Side-chain substitutions in an antibody Fv against a Parasutterella transcriptional regulator

The target is a helix-turn-helix transcriptional regulator from Parasutterella, possibly a single domain of it: MSELNNDTTNIGAGKAAPICGVEGYLTKGSLCAFLGGKEKPLGKSTINDWMKERGFPRPIRLSQTLKLWRVSEVVQWVEAQASANDDYLEEAK

The starting Fv, with VH and VL each numbered sequentially, is: VH: EVQLVQSGAEVKKPGESLKISCKGSGYSFTSYSIGWVRQMPGKGLEWMGIIYPDDSDTRYSPSFQGQVTISADKSISTAYLQWSSLKASDTAMYYCARDMGIGPTYYFWGQGTLVTVSS VL: DIQMTQSPSSLSASVGDRVTITCRASQSIGIFVNWYQQKPGKAPKLLIYAASYRASGVPSRFSGSGSGTDFTLTISSLQPEDFATYYCQQYWKLPVTFGQGTKVEVK

A model of the two together, with the target as the first chain:
Amino acid sequence: MSELNNDTTNIGAGKAAPICGVEGYLTKGSLCAFLGGKEKPLGKSTINDWMKERGFPRPIRLSQTLKLWRVSEVVQWVEAQASANDDYLEEAK
Amino acid sequence: EVQLVQSGAEVKKPGESLKISCKGSGYSFTSYSIGWVRQMPGKGLEWMGIIYPDDSDTRYSPSFQGQVTISADKSISTAYLQWSSLKASDTAMYYCARDMGIGPTYYFWGQGTLVTVSS
Amino acid sequence: DIQMTQSPSSLSASVGDRVTITCRASQSIGIFVNWYQQKPGKAPKLLIYAASYRASGVPSRFSGSGSGTDFTLTISSLQPEDFATYYCQQYWKLPVTFGQGTKVEVK
Repeated sequence: MSELNNDTTNIGAGKAAPICGVEGYLTKGSLCAFLGGKEKPLGKSTINDWMKERGFPRPIRLSQTLKLWRVSEVVQWVEAQASANDDYLEEAK
Repeated sequence: EVQLVQSGAEVKKPGESLKISCKGSGYSFTSYSIGWVRQMPGKGLEWMGIIYPDDSDTRYSPSFQGQVTISADKSISTAYLQWSSLKASDTAMYYCARDMGIGPTYYFWGQGTLVTVSS
Repeated sequence: DIQMTQSPSSLSASVGDRVTITCRASQSIGIFVNWYQQKPGKAPKLLIYAASYRASGVPSRFSGSGSGTDFTLTISSLQPEDFATYYCQQYWKLPVTFGQGTKVEVK
């Protein structure tokens, strides 16, 4: 999370206004906090499961240990899941 | 279609108990958190707390810790907000809301439950 | 707790006006800000999430911007249905907090 606050680019910051060529990015840790909130971040294994089974966006791999997710792709996927839930019924378990 | 349907309006006296409900439908109840938001007459929105129904993890705003209990019964896809002893200052509209999969970002809202507490 | 301070508390505007509402966080919160619209007697409606992304079905005249501590909601050309109260909300940290609201009224 501190990376989002100290980065002069768009990681975690995302440009709301349609400013051409500007894109926010998240590390896996920042992504988990973005999705679940700082105090209950999403599990990293859940991200892996989502990429494997539910079409969650894959990261840009900058090195063996550095992967970045585009905020715009993440939010597009999340909102598609939220809207598609009108057609998705799962019993409470 | 995702819906959150809240229980009906309540008129109560100070000292009485109350439990109001929020029934979720059209989605997997355990896949999303439910937050409770108070709005006093003529005032803004106040976050009261959140429950994660899958494991019953519950977090409260400090202003409401010890004042209310948030719970859920996942077998009937229902979240609850309850008071053991109401005060006149509890008079407000109470909303439940479901997140969209990005933390407490409240995409779906119940219609609200008006609670009136008067002596 | 993170305080969210909106400005102005109220404003009067005419149809067609450009309206700008600002929200300042008491500490840096990245893009962890949402904007809601609320009309009298109705539940709030999500307009903007993650500082800048429009929720599904929200007209393109609504836009959000900012990161860190300063955030802006803009209505590029106010329509009659836009007279309402607007709230910013952070979720960087619990407890979730809302701004005090900005009432947009008919001039």

All structures and effects described here are computed predictions, and none has been measured in an experiment.

(1) The first design carries VH D55K. In the starting Fv, Asp55 of CDR-H2 forms a salt bridge with Lys40 in a target loop. With D55K, the binder is expected to bind less tightly, and the starting Fv is retained. The variant cannot be placed reliably on the target, probably because an attractive ion pair has become two neighbouring positive charges.

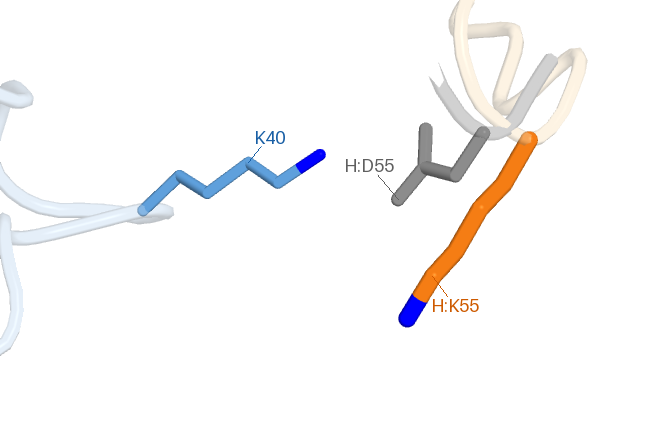
VH D55K beside target Lys40, with the old side chain in gray, the new one in orange and target residues in blue. The close-ups each come from a single predicted structure, whose polar contacts are dashed; some don't hold up in repeat predictions, and the text doesn't count them.

(2) VL I31N replaces a CDR-L1 isoleucine that grazes target Phe34 and Val71. The substitution appears to impair predicted binding severely and is discarded. No dependable pose emerges. Both target side chains are nonpolar, so an amide here may give up water without finding a hydrogen-bond partner.

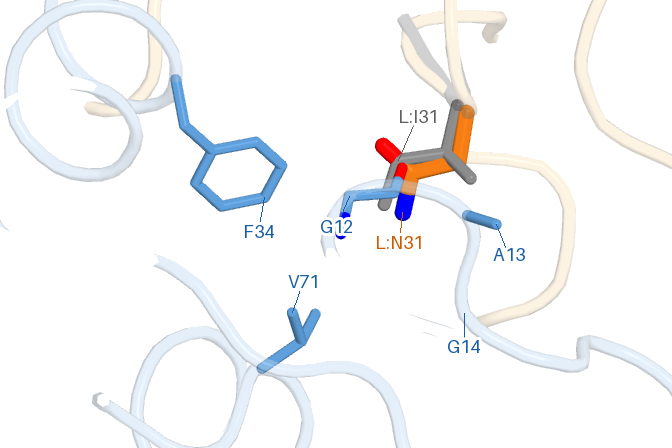
VL I31N overlaid on the earlier pose, with target Gly12, Ala13, Gly14, Phe34 and Val71.

(3) VL Y49W/A55T alters framework Tyr49, which lies against target Val75 and Glu79 and hydrogen-bonds to the latter, and CDR-L2 Ala55, which only brushes Glu79. Against the best design so far, the variant loses heavily on predicted affinity and is dropped. Its binding geometry is uncertain. Tryptophan is bulkier and lacks the tyrosine hydroxyl, making it the likelier cause, although the two substitutions are not separated.

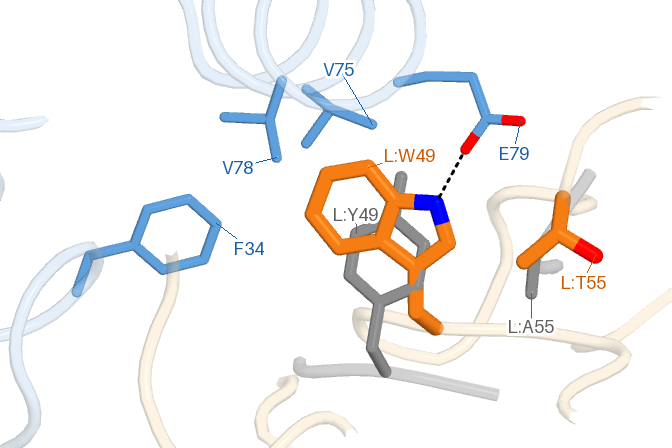
VL Y49W/A55T with target Phe34, Val75, Val78 and Glu79.

(4) The next design combines VH D54A with VL Y91L. Asp54 in CDR-H2 has no stable target contact, while Tyr91 in CDR-L3 hydrogen-bonds to the backbone of target Phe34. The variant's modelled affinity is higher, and both substitutions are carried forward. Neither new residue makes a lasting contact, but the binder shifts: VH Tyr107 now meets target Ser83, and VL Lys93 is no longer close to the like charge of target Lys38. This rearrangement may outweigh the lost hydrogen bond, though neither substitution can be credited alone.

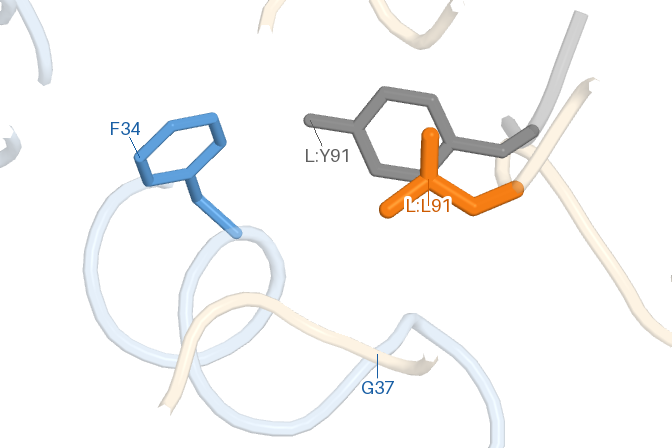
VL Y91L with target Phe34 and Gly37.

(5) VL I31F changes the CDR-L1 isoleucine, which in the current pose rests on target Ile11. With I31F, the binder is expected to bind more tightly, and this becomes the best design so far. The pose moves again, with Phe31 lying against target Phe34 and Val71. VH Arg98 gains a hydrogen bond to the backbone of target Ala82, while VH Tyr107 leaves Ser83. Taken with the asparagine result, this suggests that the patch rewards a large nonpolar side chain.

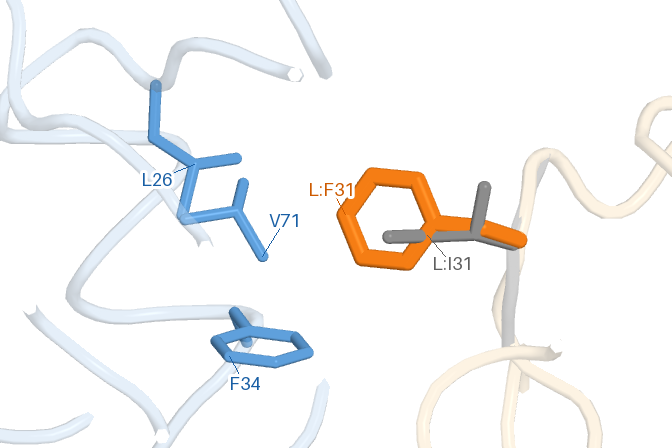
VL I31F with target Leu26, Phe34 and Val71, the earlier binder overlaid on the new pose.

(6) VH D57R is paired with VL Y53L. Asp57 in CDR-H2 lies against target Lys40 and forms a salt bridge with it, and Tyr53 in CDR-L2 covers target Val71, Ser72 and Val75. The pair appears to impair binding greatly in the prediction and is rejected. No reliable complex is obtained. Arginine could repel Lys40, and leucine may cover the helix less fully than a ring does, but their shares of the loss are unknown.

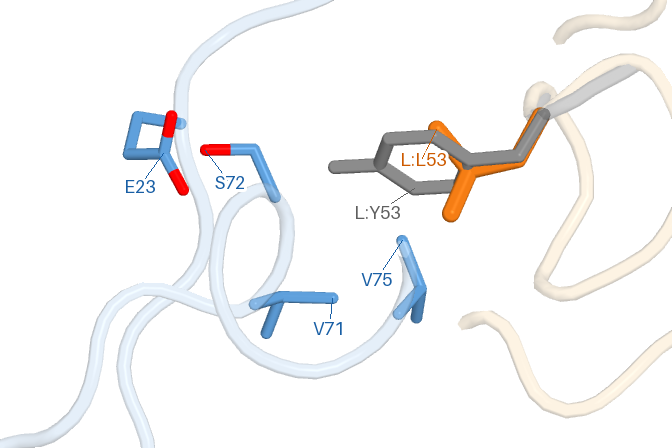
VL Y53L overlaid on the earlier pose, with target Glu23, Val71, Ser72 and Val75.

(7) VL F32Y adds a hydroxyl to a CDR-L1 ring that sits against target Phe34. Against the best design so far, the variant wins on predicted affinity and is adopted. Tyr32 keeps the same partner and shows no new hydrogen bond, so the contacts do not explain the gain.

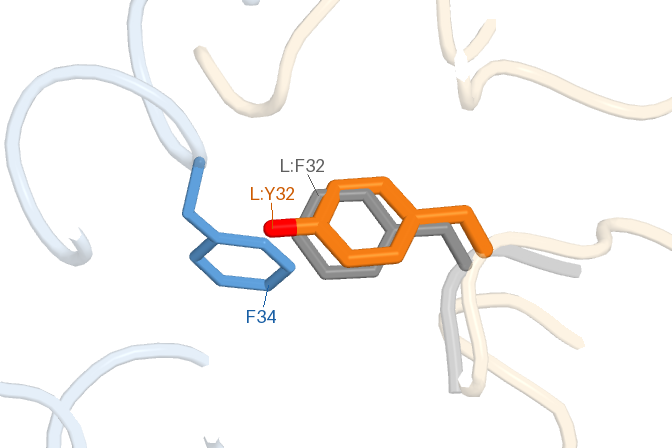
VL F32Y with target Phe34.

(8) VL L91F replaces the CDR-L3 leucine, which has no persistent contact with the target. The variant's computed affinity is higher than that of the best design so far, and Phe91 is kept. Its ring reaches target Phe34, joining VL Phe31 and Tyr32 around that residue. The longer, flat side chain probably fills space that leucine leaves open.

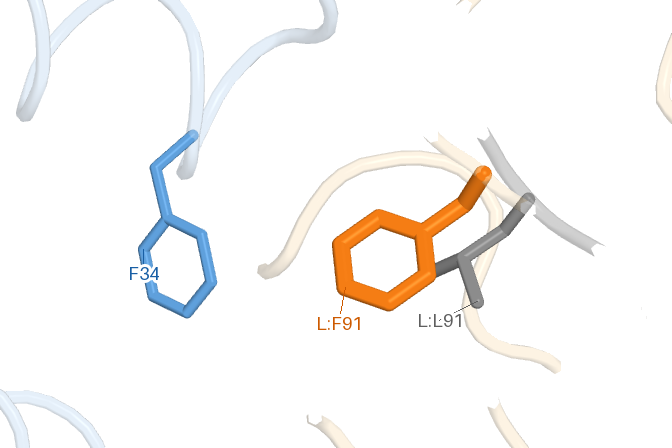
VL L91F with target Phe34.

(9) VL S52T adds a methyl group to a CDR-L2 serine that does not steadily engage the target. With S52T, the binder is expected to bind about as tightly, and serine is retained. Threonine finds no stable partner either, consistent with a position at the margin of the interface.

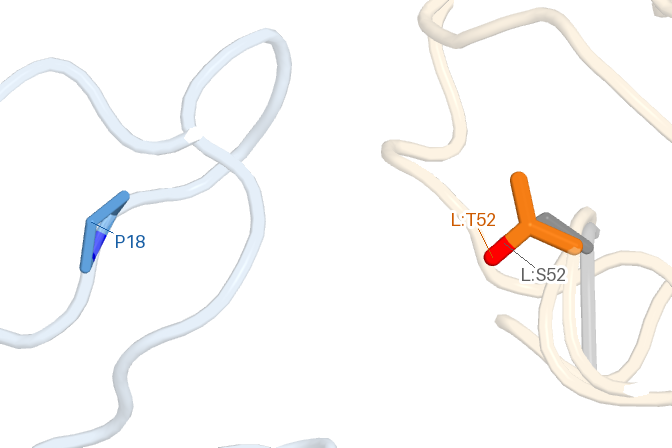
VL S52T with target Pro18.

(10) VL Y32A removes the CDR-L1 ring that lies against target Phe34. The substitution appears to weaken predicted binding and is not kept. Alanine makes no lasting contact, and the binder shifts so that VL Tyr53 meets target Pro18. That new contact seems insufficient to replace the aromatic packing.

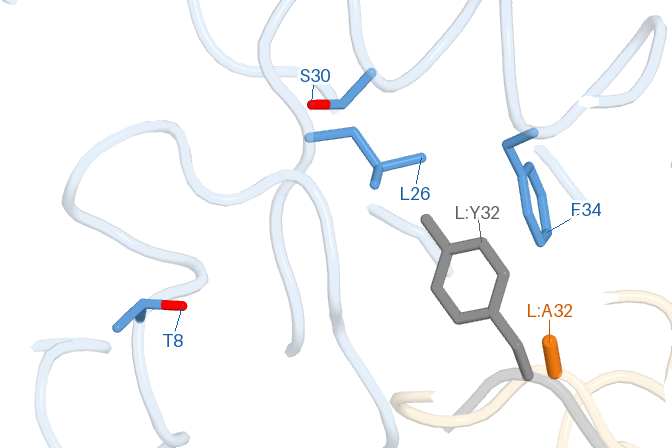
VL Y32A with target Thr8, Leu26, Ser30 and Phe34.

(11) VH R98D is combined with VL F91W. Arg98 in CDR-H3 hydrogen-bonds to the backbone of target Ala82, and Phe91 contacts target Phe34. Against the best design so far, the variant loses by a wide margin on predicted affinity and is set aside. Trp91 still reaches Phe34, but Asp98 has no steady partner and the pose changes. VH Tyr107 loses target Ala82 and Ser83, and VL Ser56 loses its backbone hydrogen bond to target Glu79. The charge reversal, the larger ring or both may unseat the binder from this helix.

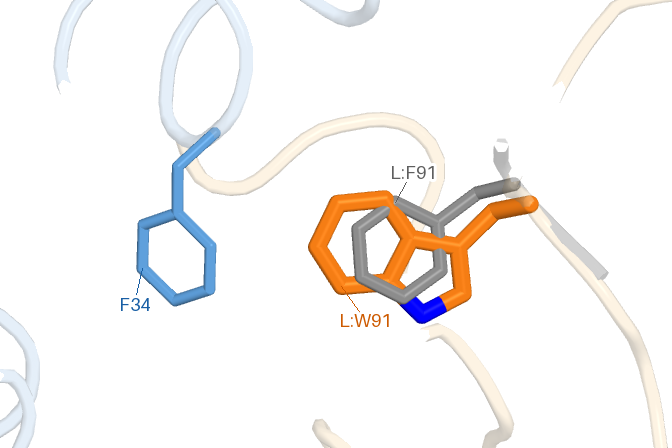
VL F91W with target Phe34.

(12) The next design carries VH Y107K and VL A55R. Tyr107 in CDR-H3 hydrogen-bonds to target Glu79 and lies along Glu79, Ala82 and Ser83, while Ala55 only skims Glu79. The variant's modelled affinity is about the same, so neither substitution is adopted. Lys107 forms a salt bridge with Glu79, whereas Arg55 remains a marginal contact. The pose shifts and VH Arg98 loses its bond to Ala82. The new ion pair may roughly offset that loss and the missing ring.

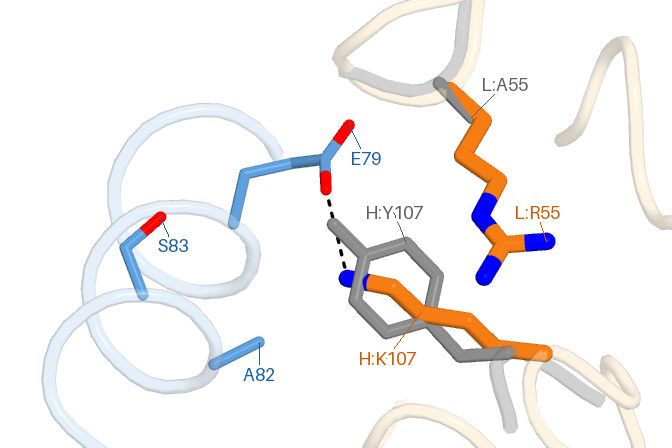
VH Y107K and VL A55R with target Glu79, Ala82 and Ser83.

(13) VL A51T changes a CDR-L2 alanine with no consistent target contact. With A51T, the binder is expected to bind roughly as tightly, and alanine stays. Although the pose shifts, threonine also makes no stable contact, which probably explains the lack of effect.

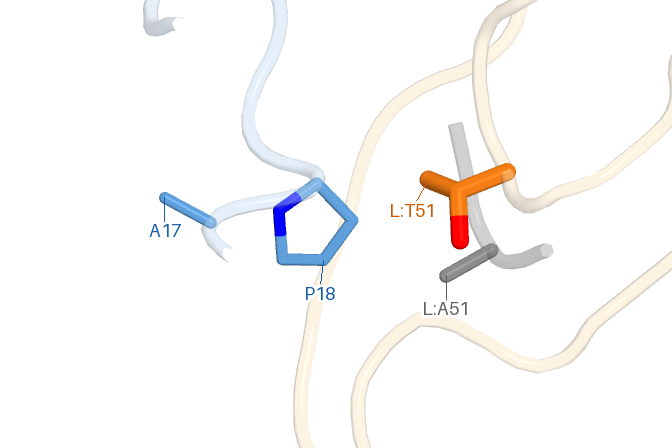
VL A51T with target Ala17 and Pro18.

(14) VL A55V enlarges the alanine that lightly touches target Glu79. The substitution appears to have little or no effect on predicted binding and is not carried forward. Valine touches Glu79 just as lightly, while VH Tyr107 loses both its hydrogen bond and its packing with that residue, suggesting that these contacts are dispensable. Tolerance of valine here also points, indirectly, to Y49W as the damaging substitution in design 3.

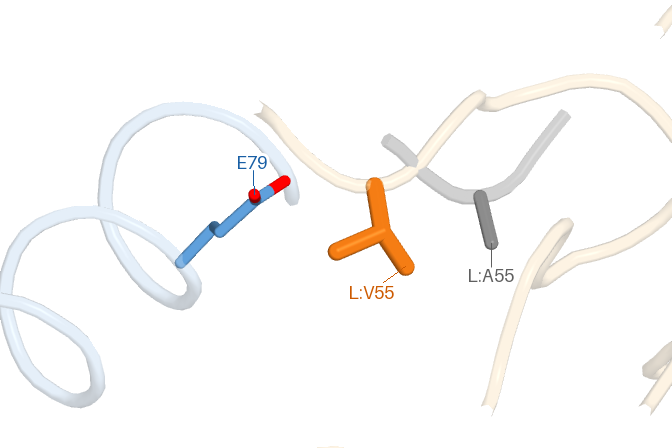
VL A55V with target Glu79.

(15) VL Y32F/K93S removes the hydroxyl from the ring against target Phe34 and shortens CDR-L3 Lys93, which grazes target Lys38 and Glu39. Against the best design so far, the variant essentially ties on predicted affinity and is not adopted. Phe32 maintains the Phe34 contact, and Ser93 brushes only Glu39. Given design 7, either the hydroxyl's benefit is modest or removing a positive charge near Lys38 compensates for its loss.

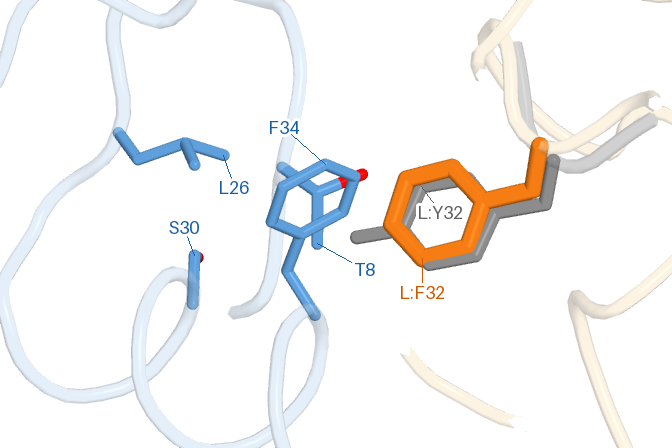
VL Y32F with target Thr8, Leu26, Ser30 and Phe34.

The best overall is design 8, which carries VH D54A and VL I31F/F32Y/Y91F. It has a confidently modelled interface and is predicted to bind far better than the starting Fv.

Its sequence is: VH: EVQLVQSGAEVKKPGESLKISCKGSGYSFTSYSIGWVRQMPGKGLEWMGIIYPADSDTRYSPSFQGQVTISADKSISTAYLQWSSLKASDTAMYYCARDMGIGPTYYFWGQGTLVTVSS VL: DIQMTQSPSSLSASVGDRVTITCRASQSIGFYVNWYQQKPGKAPKLLIYAASYRASGVPSRFSGSGSGTDFTLTISSLQPEDFATYYCQQFWKLPVTFGQGTKVEVK

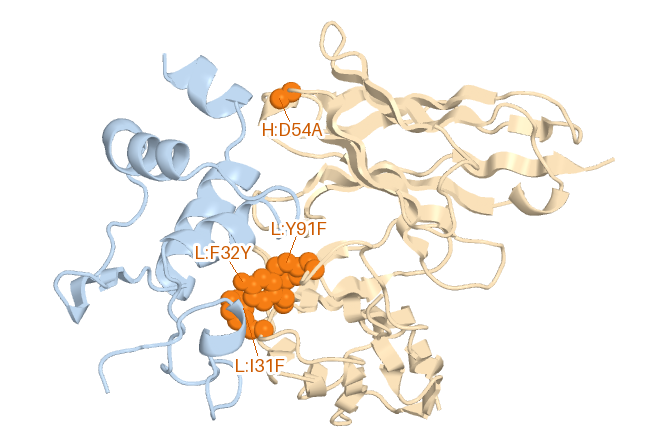
The final complex, with the target in pale blue, the binder in pale orange and side chains that differ from the start as orange spheres.

The predictions favor, above all, aromatic packing around target Phe34: phenylalanine at VL 31 and 91, and a ring, preferably tyrosine, at VL 32. VL Ala50 and VH Ile102 complete this cluster, and VH Gly103 hydrogen-bonds to the target backbone at Phe34 and Leu35. Along the target helix bearing Val71, Val75 and Glu79, they favor keeping VL Tyr49 and Tyr53, and VH Arg98 near Ala82, although each was changed only alongside another residue. Target Lys40 is best met by acidic side chains at VH 55 and probably VH 57.

The predictions disfavor positive charge at those two VH positions, a small polar residue at VL 31 and removal of the ring at VL 32. The substitutions tried at VL 51, 52 and 55, and the added positive charge near target Glu79, bring no predicted gain.